# Fitting a nanobody to a URI domain endonuclease

How can a binder cover exposed hydrophobic side chains when polar and charged groups lie right beside them? That is the problem at this site on a URI domain endonuclease from Aeromonadaceae, where leucines, prolines and a tryptophan sit among threonines, glutamines and charged residues.

Target sequence: MNSTALEAPWYLYLLRCRDGSFYGGISLDPLRRCHEHNQVPRLASRYVWSRRPATLVWQQPVTDRSTALRLEYRLKRLSRKQKEQLLHAPSEWQQLLLDRNA

Starting nanobody: EVQLVESGGGLVKPGGSLRLSCAASGFTGVFLLTAWFRQAPGKEREFVSKIGLFGGTSYADSVKGRFTISRDNAKNSLYLQMNSLRAEDTAVYYCARVFTAGNKNKVIWGQGTLVTVSS

Predicted structure:
């Protein structure tokens, strides 16, 4: 199988920061990205760095980058309650992110 | 069990058209990505076209302007309209779809449909 034609999967992810807040993002490797947020100031978002350590608490493969970017926008607009819902029922991400909330 | 079945292949003259179909069965969720690939004799399988979750499309340079990917979510079907066919389009065409099973993505492939473009 030619992996270049399917592209390596992009992931949506959520971090929980030290203060209990959430940070949403996309990455090809959410665990590596979480490490960067915690350990590498130049690569970290300012939001996560100031609230470190952050823990990777949810991720979802979503295939390509353009899909991931559009879903990231919706993920960032979810309420705290909705982000908590993803943690408790991670397979229900489609209901939360595909209902056109943005 | 999720299965894909391609149809619509055949023999066609250069400049002609064919419409390939890919029907999915045994699946009730959402496909994250659906794509067509092709493999000519003696060559590696190559990307042809894909359509993403939100309907965004992408095409290999060799088929842009001639091929159109589409889907019918109500029928859970994927199509590839192939126009202005050339001899180099001769290949076995494969449907591939990506879906979530639990917390993992899975890729499934069809068995392929042969397209022959010859005078």
């Amino acid at each position: 199988m030619n992996s270049t034609a399917l592209e390596a999967p992009w992931y949506l992810y959520l971090l929980r920061c030290r203060d209990g807040s959430f940070y949403g993002g996309i990455s090809l490797d959410p665990l590596r990205r979480c490490h960067e947020h915690n350990q590498v100031p130049r690569l970290a978002s300012r939001y996560v760095w100031s609230r470190r350590p952050a823990t990777l608490v949810w991720q979802q493969p979503v295939t390509d980058r353009s899909t991931a970017l559009r879903l990231e926008y919706r993920l960032k607009r979810l309420s705290r309650k909705q982000k908590e819902q993803l943690l408790h029922a991670p397979s229900e991400w489609q209901q939360l992110l595909l209902d056109r909330n943005a | 069990e999720v299965q894909l079945v391609e149809s619509g292949g055949g023999l066609v003259k250069p400049g002609g058209s064919l419409r390939l179909s890919c029907a999915a069965s045994g699946f009730t969720g959402v496909f994250l990505l659906t794509a067509w690939f092709r493999q000519a004799p003696g060559k590696e399988r190559e990307f042809v076209s894909k359509i993403g979750l939100f309907g965004g499309t992408s095409y290999a340079d060799s088929v842009k302007g001639r091929f159109t990917i589409s889907r019918d979510n109500a029928k859970n079907s994927l199509y590839l309209q192939m126009n202005s066919l050339r001899a180099e389009d001769t290949a076995v065409y494969y449907c591939a779809r990506v879906f979530t099973a639990g917390n993992k993505n899975k890729v499934i492939w069809g068995q392929g449909t042969l397209v022959t473009v010859s005078s």

All structures here, and all verdicts on whether binding rises, falls or holds, are computed rather than measured. Numbering runs sequentially along each chain, without an antibody scheme. Edits are always in the binder, and each variant is compared with the template, the best design so far, which stays in place unless a replacement is stated.

## CDR1 and CDR2 at the target's strand and helices

Q: Binder L33 rests on target T63, and binder F54 on target T67, R70, L71, R74 and L98. How does L33S/F54S compare with the template in predicted affinity?

A: It falls short, and the binder cannot be placed reliably. Two serines probably give up too much nonpolar surface, though their effects cannot be separated.

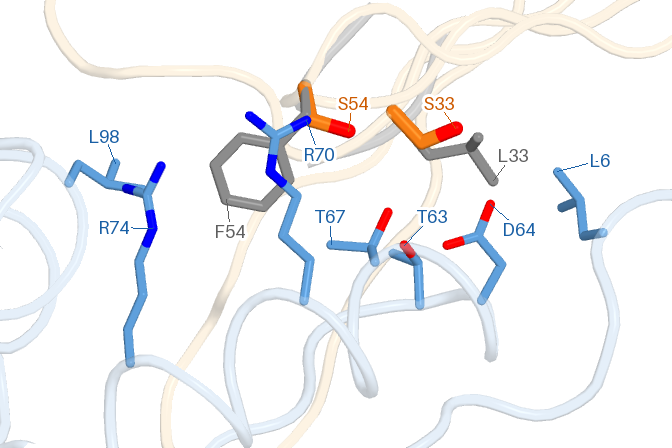
L33S/F54S laid onto the earlier pose, with old side chains gray, new ones orange and target residues, including T63, T67 and R70, blue. These views use one predicted model apiece and draw its polar contacts as dashes; some don't hold up in repeat predictions, and the text doesn't count them.

Q: L32 in CDR1 lies against target V62, T63 and W93. Is L32T expected to bind more or less tightly?

A: Less tightly, with no dependable pose. Threonine is shorter and more polar, and likely covers the valine and tryptophan poorly.

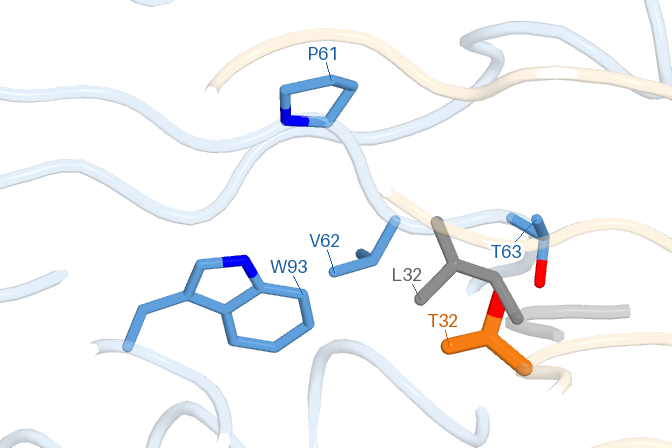
L32T beside target V62, T63 and W93.

## CDR3 around target P61

Q: Binder N105 contacts target P61. How does N105L alter the modelled interaction?

A: It is greatly enhanced, and this variant becomes the template. Leucine spans target P9, P61, V62 and T63, although framework F37 loses target L6. A hydrocarbon side chain probably suits this proline and valine surface better than an amide, which is costly to strip of water.

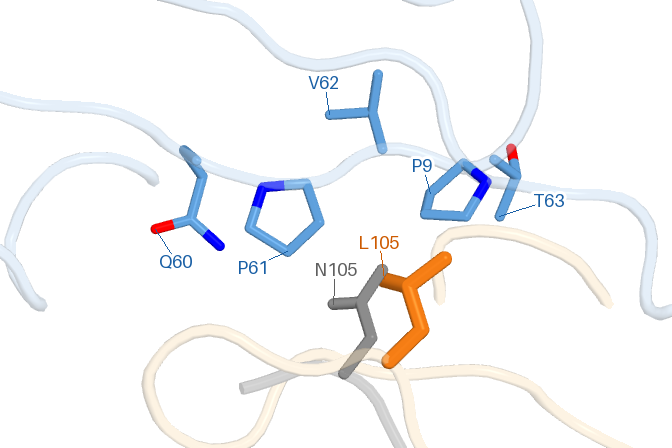
N105L with target P9, P61, V62 and T63.

Q: Binder K104 only grazes target P61. Is predicted binding lost with K104R?

A: No, it is about the same. Arginine keeps both the positive charge and the marginal contact, so the interface presumably changes little.

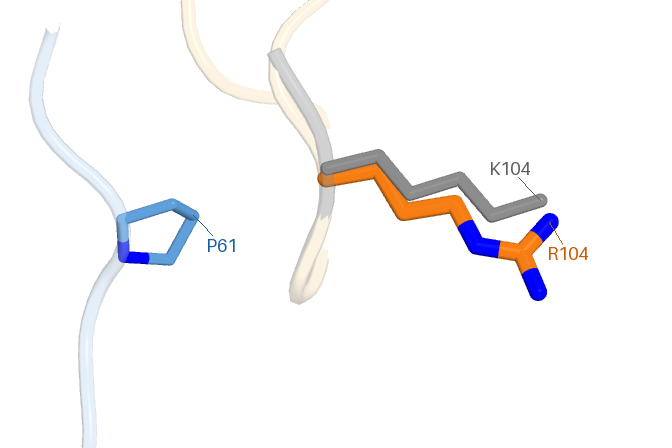
K104R near target P61.

## Across the three loops

Q: G29 in CDR1 brushes target Q94, while T100 in CDR3 lightly meets target Q60, P61, W93 and Q94. Is G29Q/T100I enhancing, neutral or detrimental for computed affinity?

A: Strongly detrimental, leaving no trustworthy pose to explain it. Losing glycine's backbone freedom or replacing threonine's hydroxyl with nonpolar bulk could each be responsible.

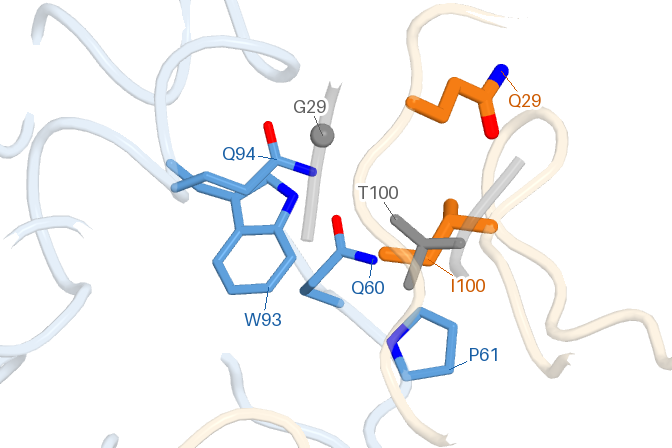
G29Q/T100I with target Q60, P61, W93 and Q94.

Q: K50 in CDR2 initially forms a salt bridge with target D64 but has no stable partner in this template. Binder F54 covers target T67, R70, L71 and R74. How does K50H/F54Y compare?

A: It falls far short in predicted affinity, and its placement is uncertain. Tyrosine's hydroxyl may fit poorly against the helix, but the histidine could also be the cause.

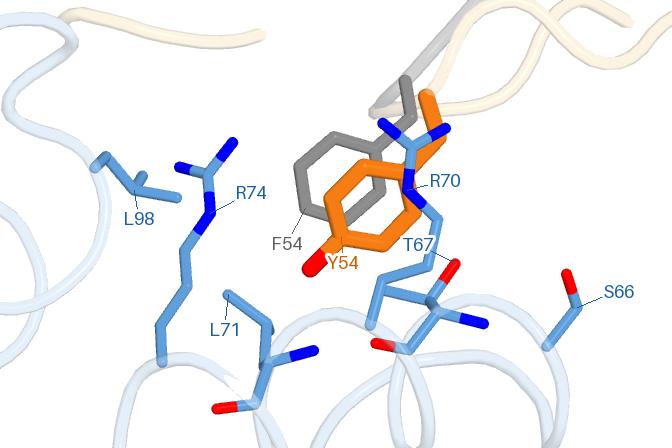
F54Y laid onto the earlier pose, by target T67, R70, L71 and R74.

Q: Binder L32 touches target T63 and W93, and V98 in CDR3 also meets that threonine. Should L32V/V98I bind more or less tightly?

A: Much less tightly, by prediction, and no convincing pose emerges. Both edits preserve hydrophobicity, which suggests that shape matters: valine may reach too little, or isoleucine may crowd its neighbours.

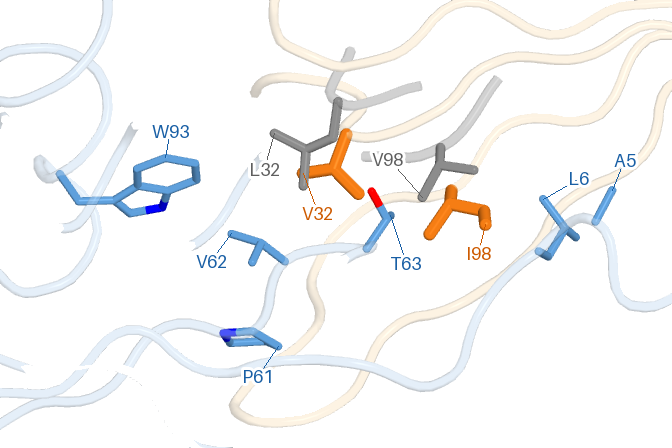
L32V/V98I with target L6, T63 and W93.

Q: G52 in CDR2 has no lasting contact, and N103 in CDR3 skims target P61. What does G52N/N103P do to the modelled interaction?

A: It enhances it, and both edits enter the template. N52 hydrogen-bonds to target D64 and S66, while P103 remains peripheral. Reaching this polar patch may help, as may proline's stiffening of the loop, but neither edit is tested alone.

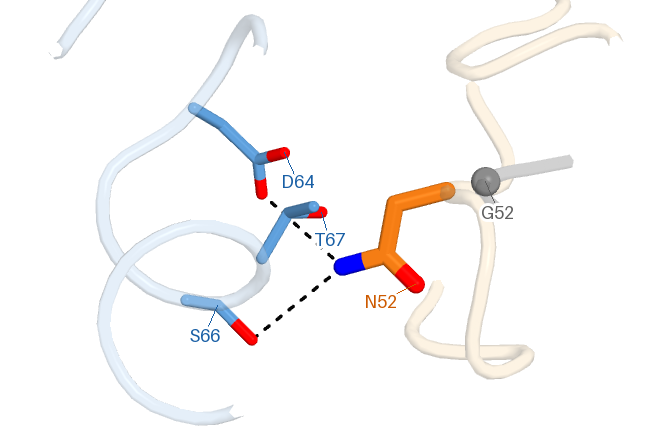
G52N beside target D64, S66 and T67.

## CDR2 on the helix around target R70

Q: Binder F54 lies along target T67, R70, L71 and R74, while nearby binder G56 has no regular partner. Is predicted binding lost with F54L/G56S?

A: Yes, it declines. L54 keeps only target T67 and R70, and S56 finds no partner. Elsewhere contacts shift, with binder L32 and L105 both leaving target T63. Leucine probably covers less of the helix than a flat ring does.

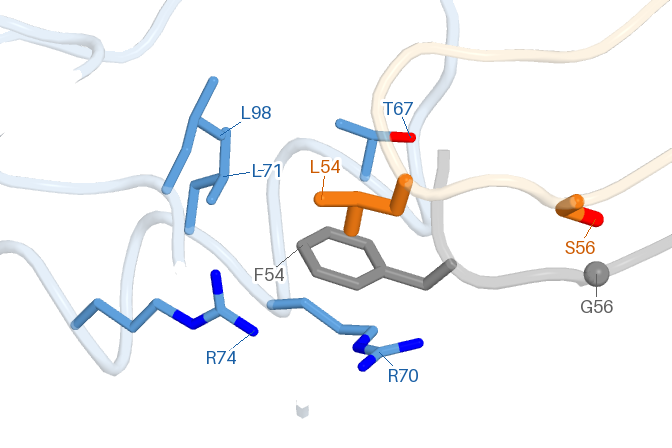
F54L/G56S with target T67, R70, L71 and R74.

Q: F54L/A101V pairs the same ring replacement with an edit at a CDR3 alanine that lacks consistent target contact. Is its computed effect enhancing, neutral or detrimental?

A: Detrimental. L54 again misses target L71 and R74, V101 stays unengaged, and binder L105 again leaves target T63. The repetition points toward F54L without isolating it.

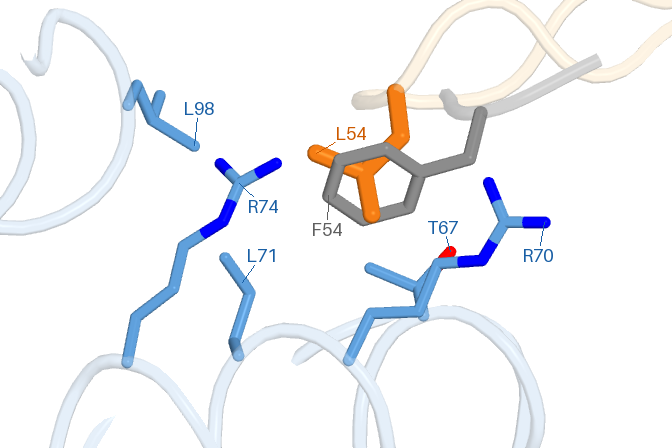
F54L with target T67, R70, L71 and R74.

Q: F54W/P103G changes that same helix contact and the binder proline that skims target P61. How does its predicted affinity compare with the template's?

A: It falls far short. W54 touches target T67, R70, L71 and L98, and G103 stays marginal. Binder N52 loses its hydrogen bond to target D64, and binder L53 leaves target T67. The larger ring may displace CDR2, while glycine may loosen CDR3.

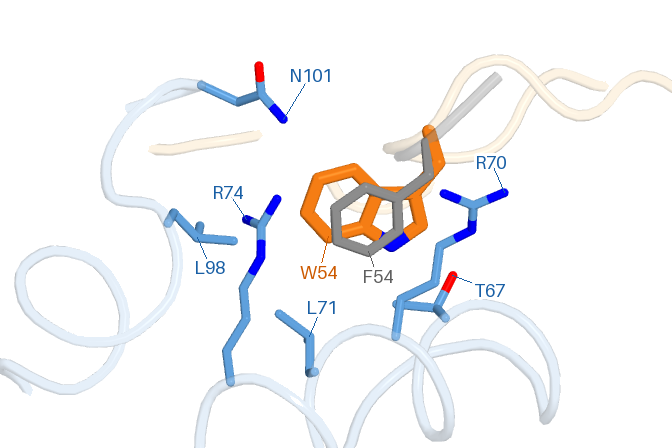
F54W among target T67, R70, L71 and L98.

## CDR3 and CDR1 along the strand and its flanks

Q: V107 in CDR3 rests on target L6. Is V107I expected to bind more or less tightly?

A: About equally. Isoleucine meets the same leucine, and its extra carbon apparently adds little.

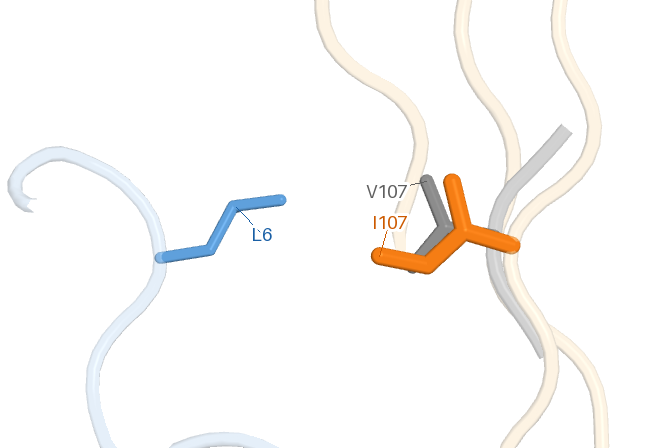
V107I next to target L6.

Q: Binder P103 hardly reaches target P61. How does P103L alter the modelled interaction?

A: Its strength is essentially unaltered. L103 reaches target P90 and framework F37 picks up target A5, but these added contacts bring no clear benefit, perhaps because they lie at the rim.

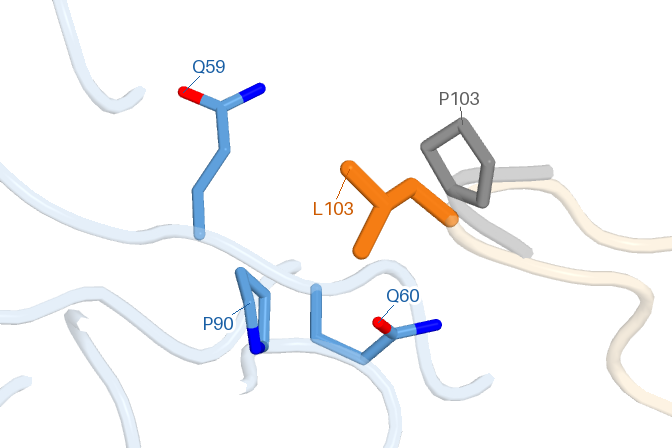
P103L with target Q59, Q60 and P90.

Q: Binder V98 sits against target T63. Is predicted binding lost with V98T?

A: No, it is preserved, as is the contact. Threonine has nearly valine's shape, which may matter more here than polarity.

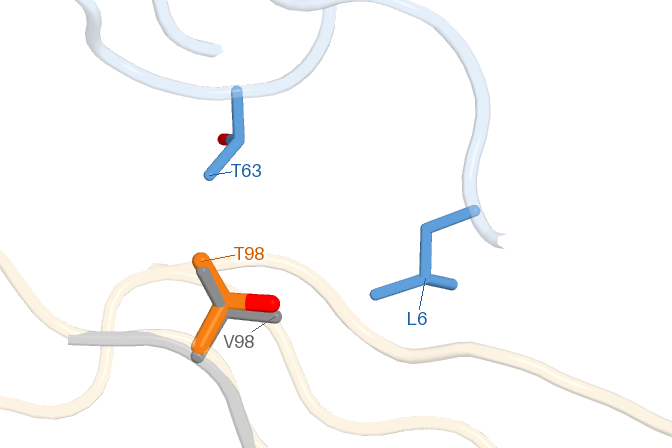
V98T near target L6 and T63.

Q: Binder L32 now contacts target V62, T63 and W93, and binder L105 covers target P9, P61 and T63. How would you classify the computed effect of L32D/L105G?

A: Strongly detrimental. D32 makes only glancing contacts, and G105 just brushes target P61. Putting a charge by nonpolar surface and deleting a leucine side chain probably both cost, consistent with the earlier single edits at these positions.

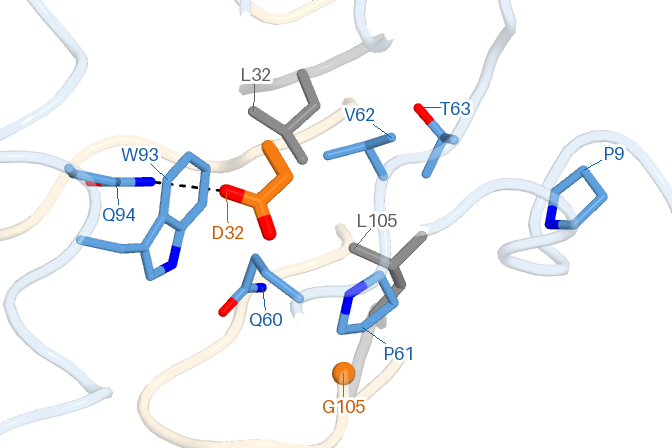
L32D/L105G with target P9, P61, V62, T63 and W93.

Q: P103K puts a charge where the binder's proline scarcely meets target P61. How does it compare in predicted affinity?

A: It closely matches the template. Lysine is just as peripheral, while binder F37 gains target A5 and binder L32 loses target W93. The charge can probably remain in water.

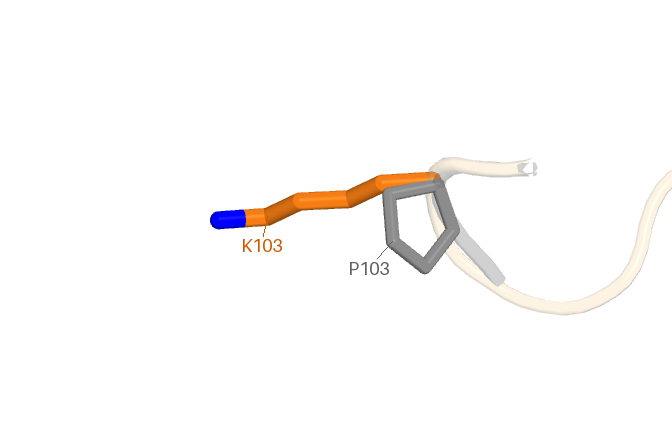
P103K, with no target residue close enough to draw.

## Polar contacts and their neighbours

Q: Binder N52 hydrogen-bonds to target D64 and S66. Binder T100 rests on target W93 and hydrogen-bonds to target Q94. Is N52L/T100S expected to bind more or less tightly?

A: About equally. L52 leans on target D64 without the hydrogen bonds, while S100 keeps target W93 and bonds to target Q60. Packing may substitute for the lost bonds, or the two edits may offset each other.

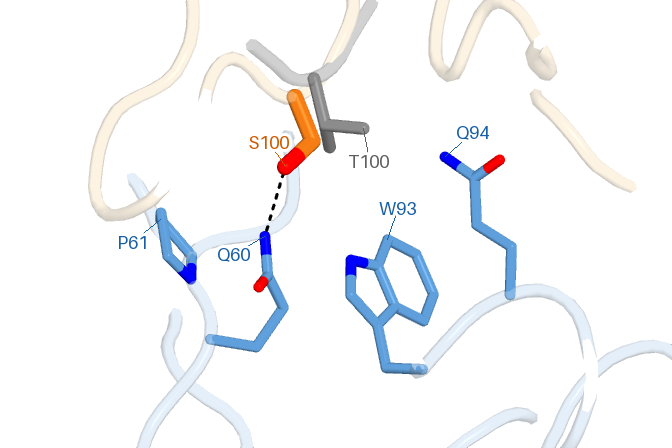
T100S with target Q60, W93 and Q94.

Q: T100S/V107T changes the same threonine, by target W93 and Q94, along with the binder valine on target L6. What happens to the modelled interaction?

A: It is enhanced, and both edits join the template. S100 again bonds to target Q60 and touches target W93. T107 has no persistent contact, and binder L105 loses target P9. Serine may offer better hydrogen-bond geometry, but the gain belongs to the pair.

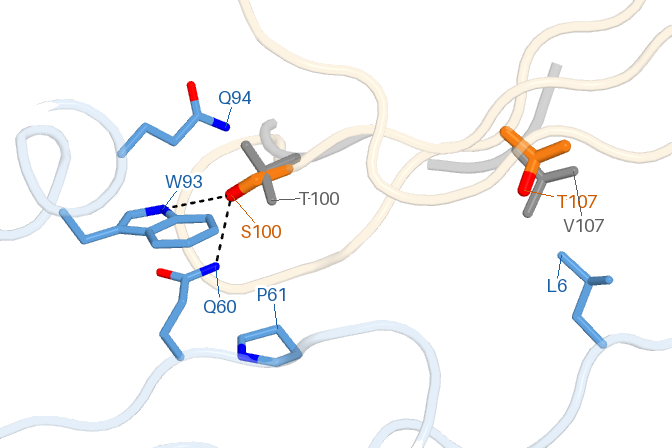
T100S/V107T with target L6, Q60, W93 and Q94.

Q: L53 in CDR2 lies against target T67 and L98. Is predicted binding lost with L53D?

A: Yes, it declines sharply. D53 forms a salt bridge with target R100, but the leucine's packing disappears and binder N52 loses its bond to target D64. The ion pair probably cannot repay those losses.

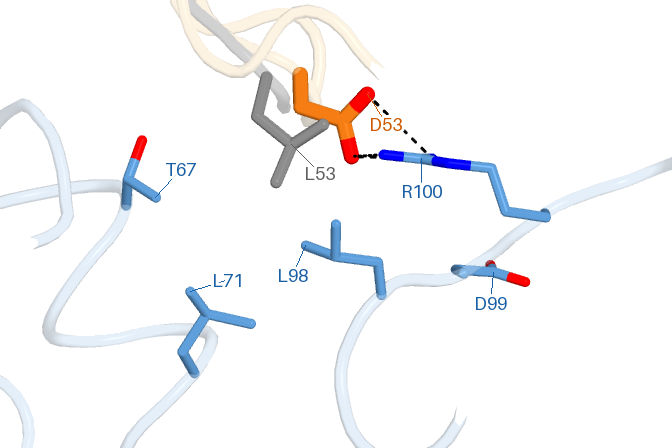
L53D with target T67, L98 and R100.

## The whole interface

The best design overall carries G52N/T100S/N103P/N105L/V107T. It is predicted to bind far better than the starting nanobody, with moderate confidence in the modelled interface.

Final sequence: EVQLVESGGGLVKPGGSLRLSCAASGFTGVFLLTAWFRQAPGKEREFVSKINLFGGTSYADSVKGRFTISRDNAKNSLYLQMNSLRAEDTAVYYCARVFSAGPKLKTIWGQGTLVTVSS

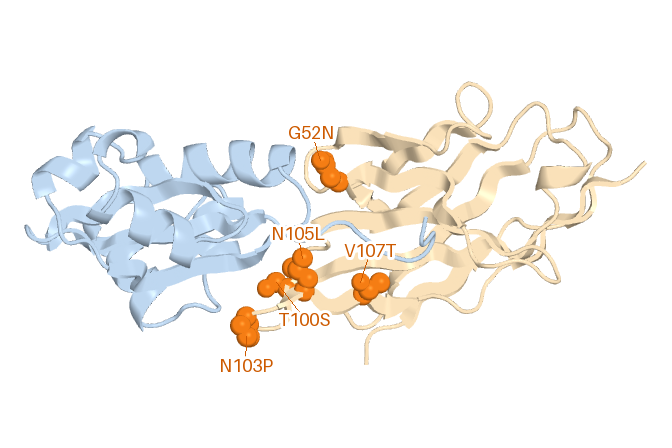
The final complex, with the target pale blue, the binder pale orange and side chains that differ from the start as orange spheres.

The predictions favor leucines at binder positions 32 and 105, together covering target P61, V62, T63 and W93, and another at 53 against target T67 and L98. Single edits support all three. Phenylalanine appears to suit binder position 54, on the helix at target T67, R70 and L71, although every replacement there comes with a second edit.

Around these nonpolar contacts, the predictions favor small hydrogen-bonding side chains: binder N52 facing target D64, S66 and T67, and binder S100 facing target Q60. Each is supported only as part of a pair, and N52 may be replaceable. Binder positions 103, 104 and 107 accept some variation, and 98 accepts threonine.

The changes to avoid are shortening the key leucines or making them polar or acidic, even for a new salt bridge, and probably shrinking or enlarging the ring at binder position 54.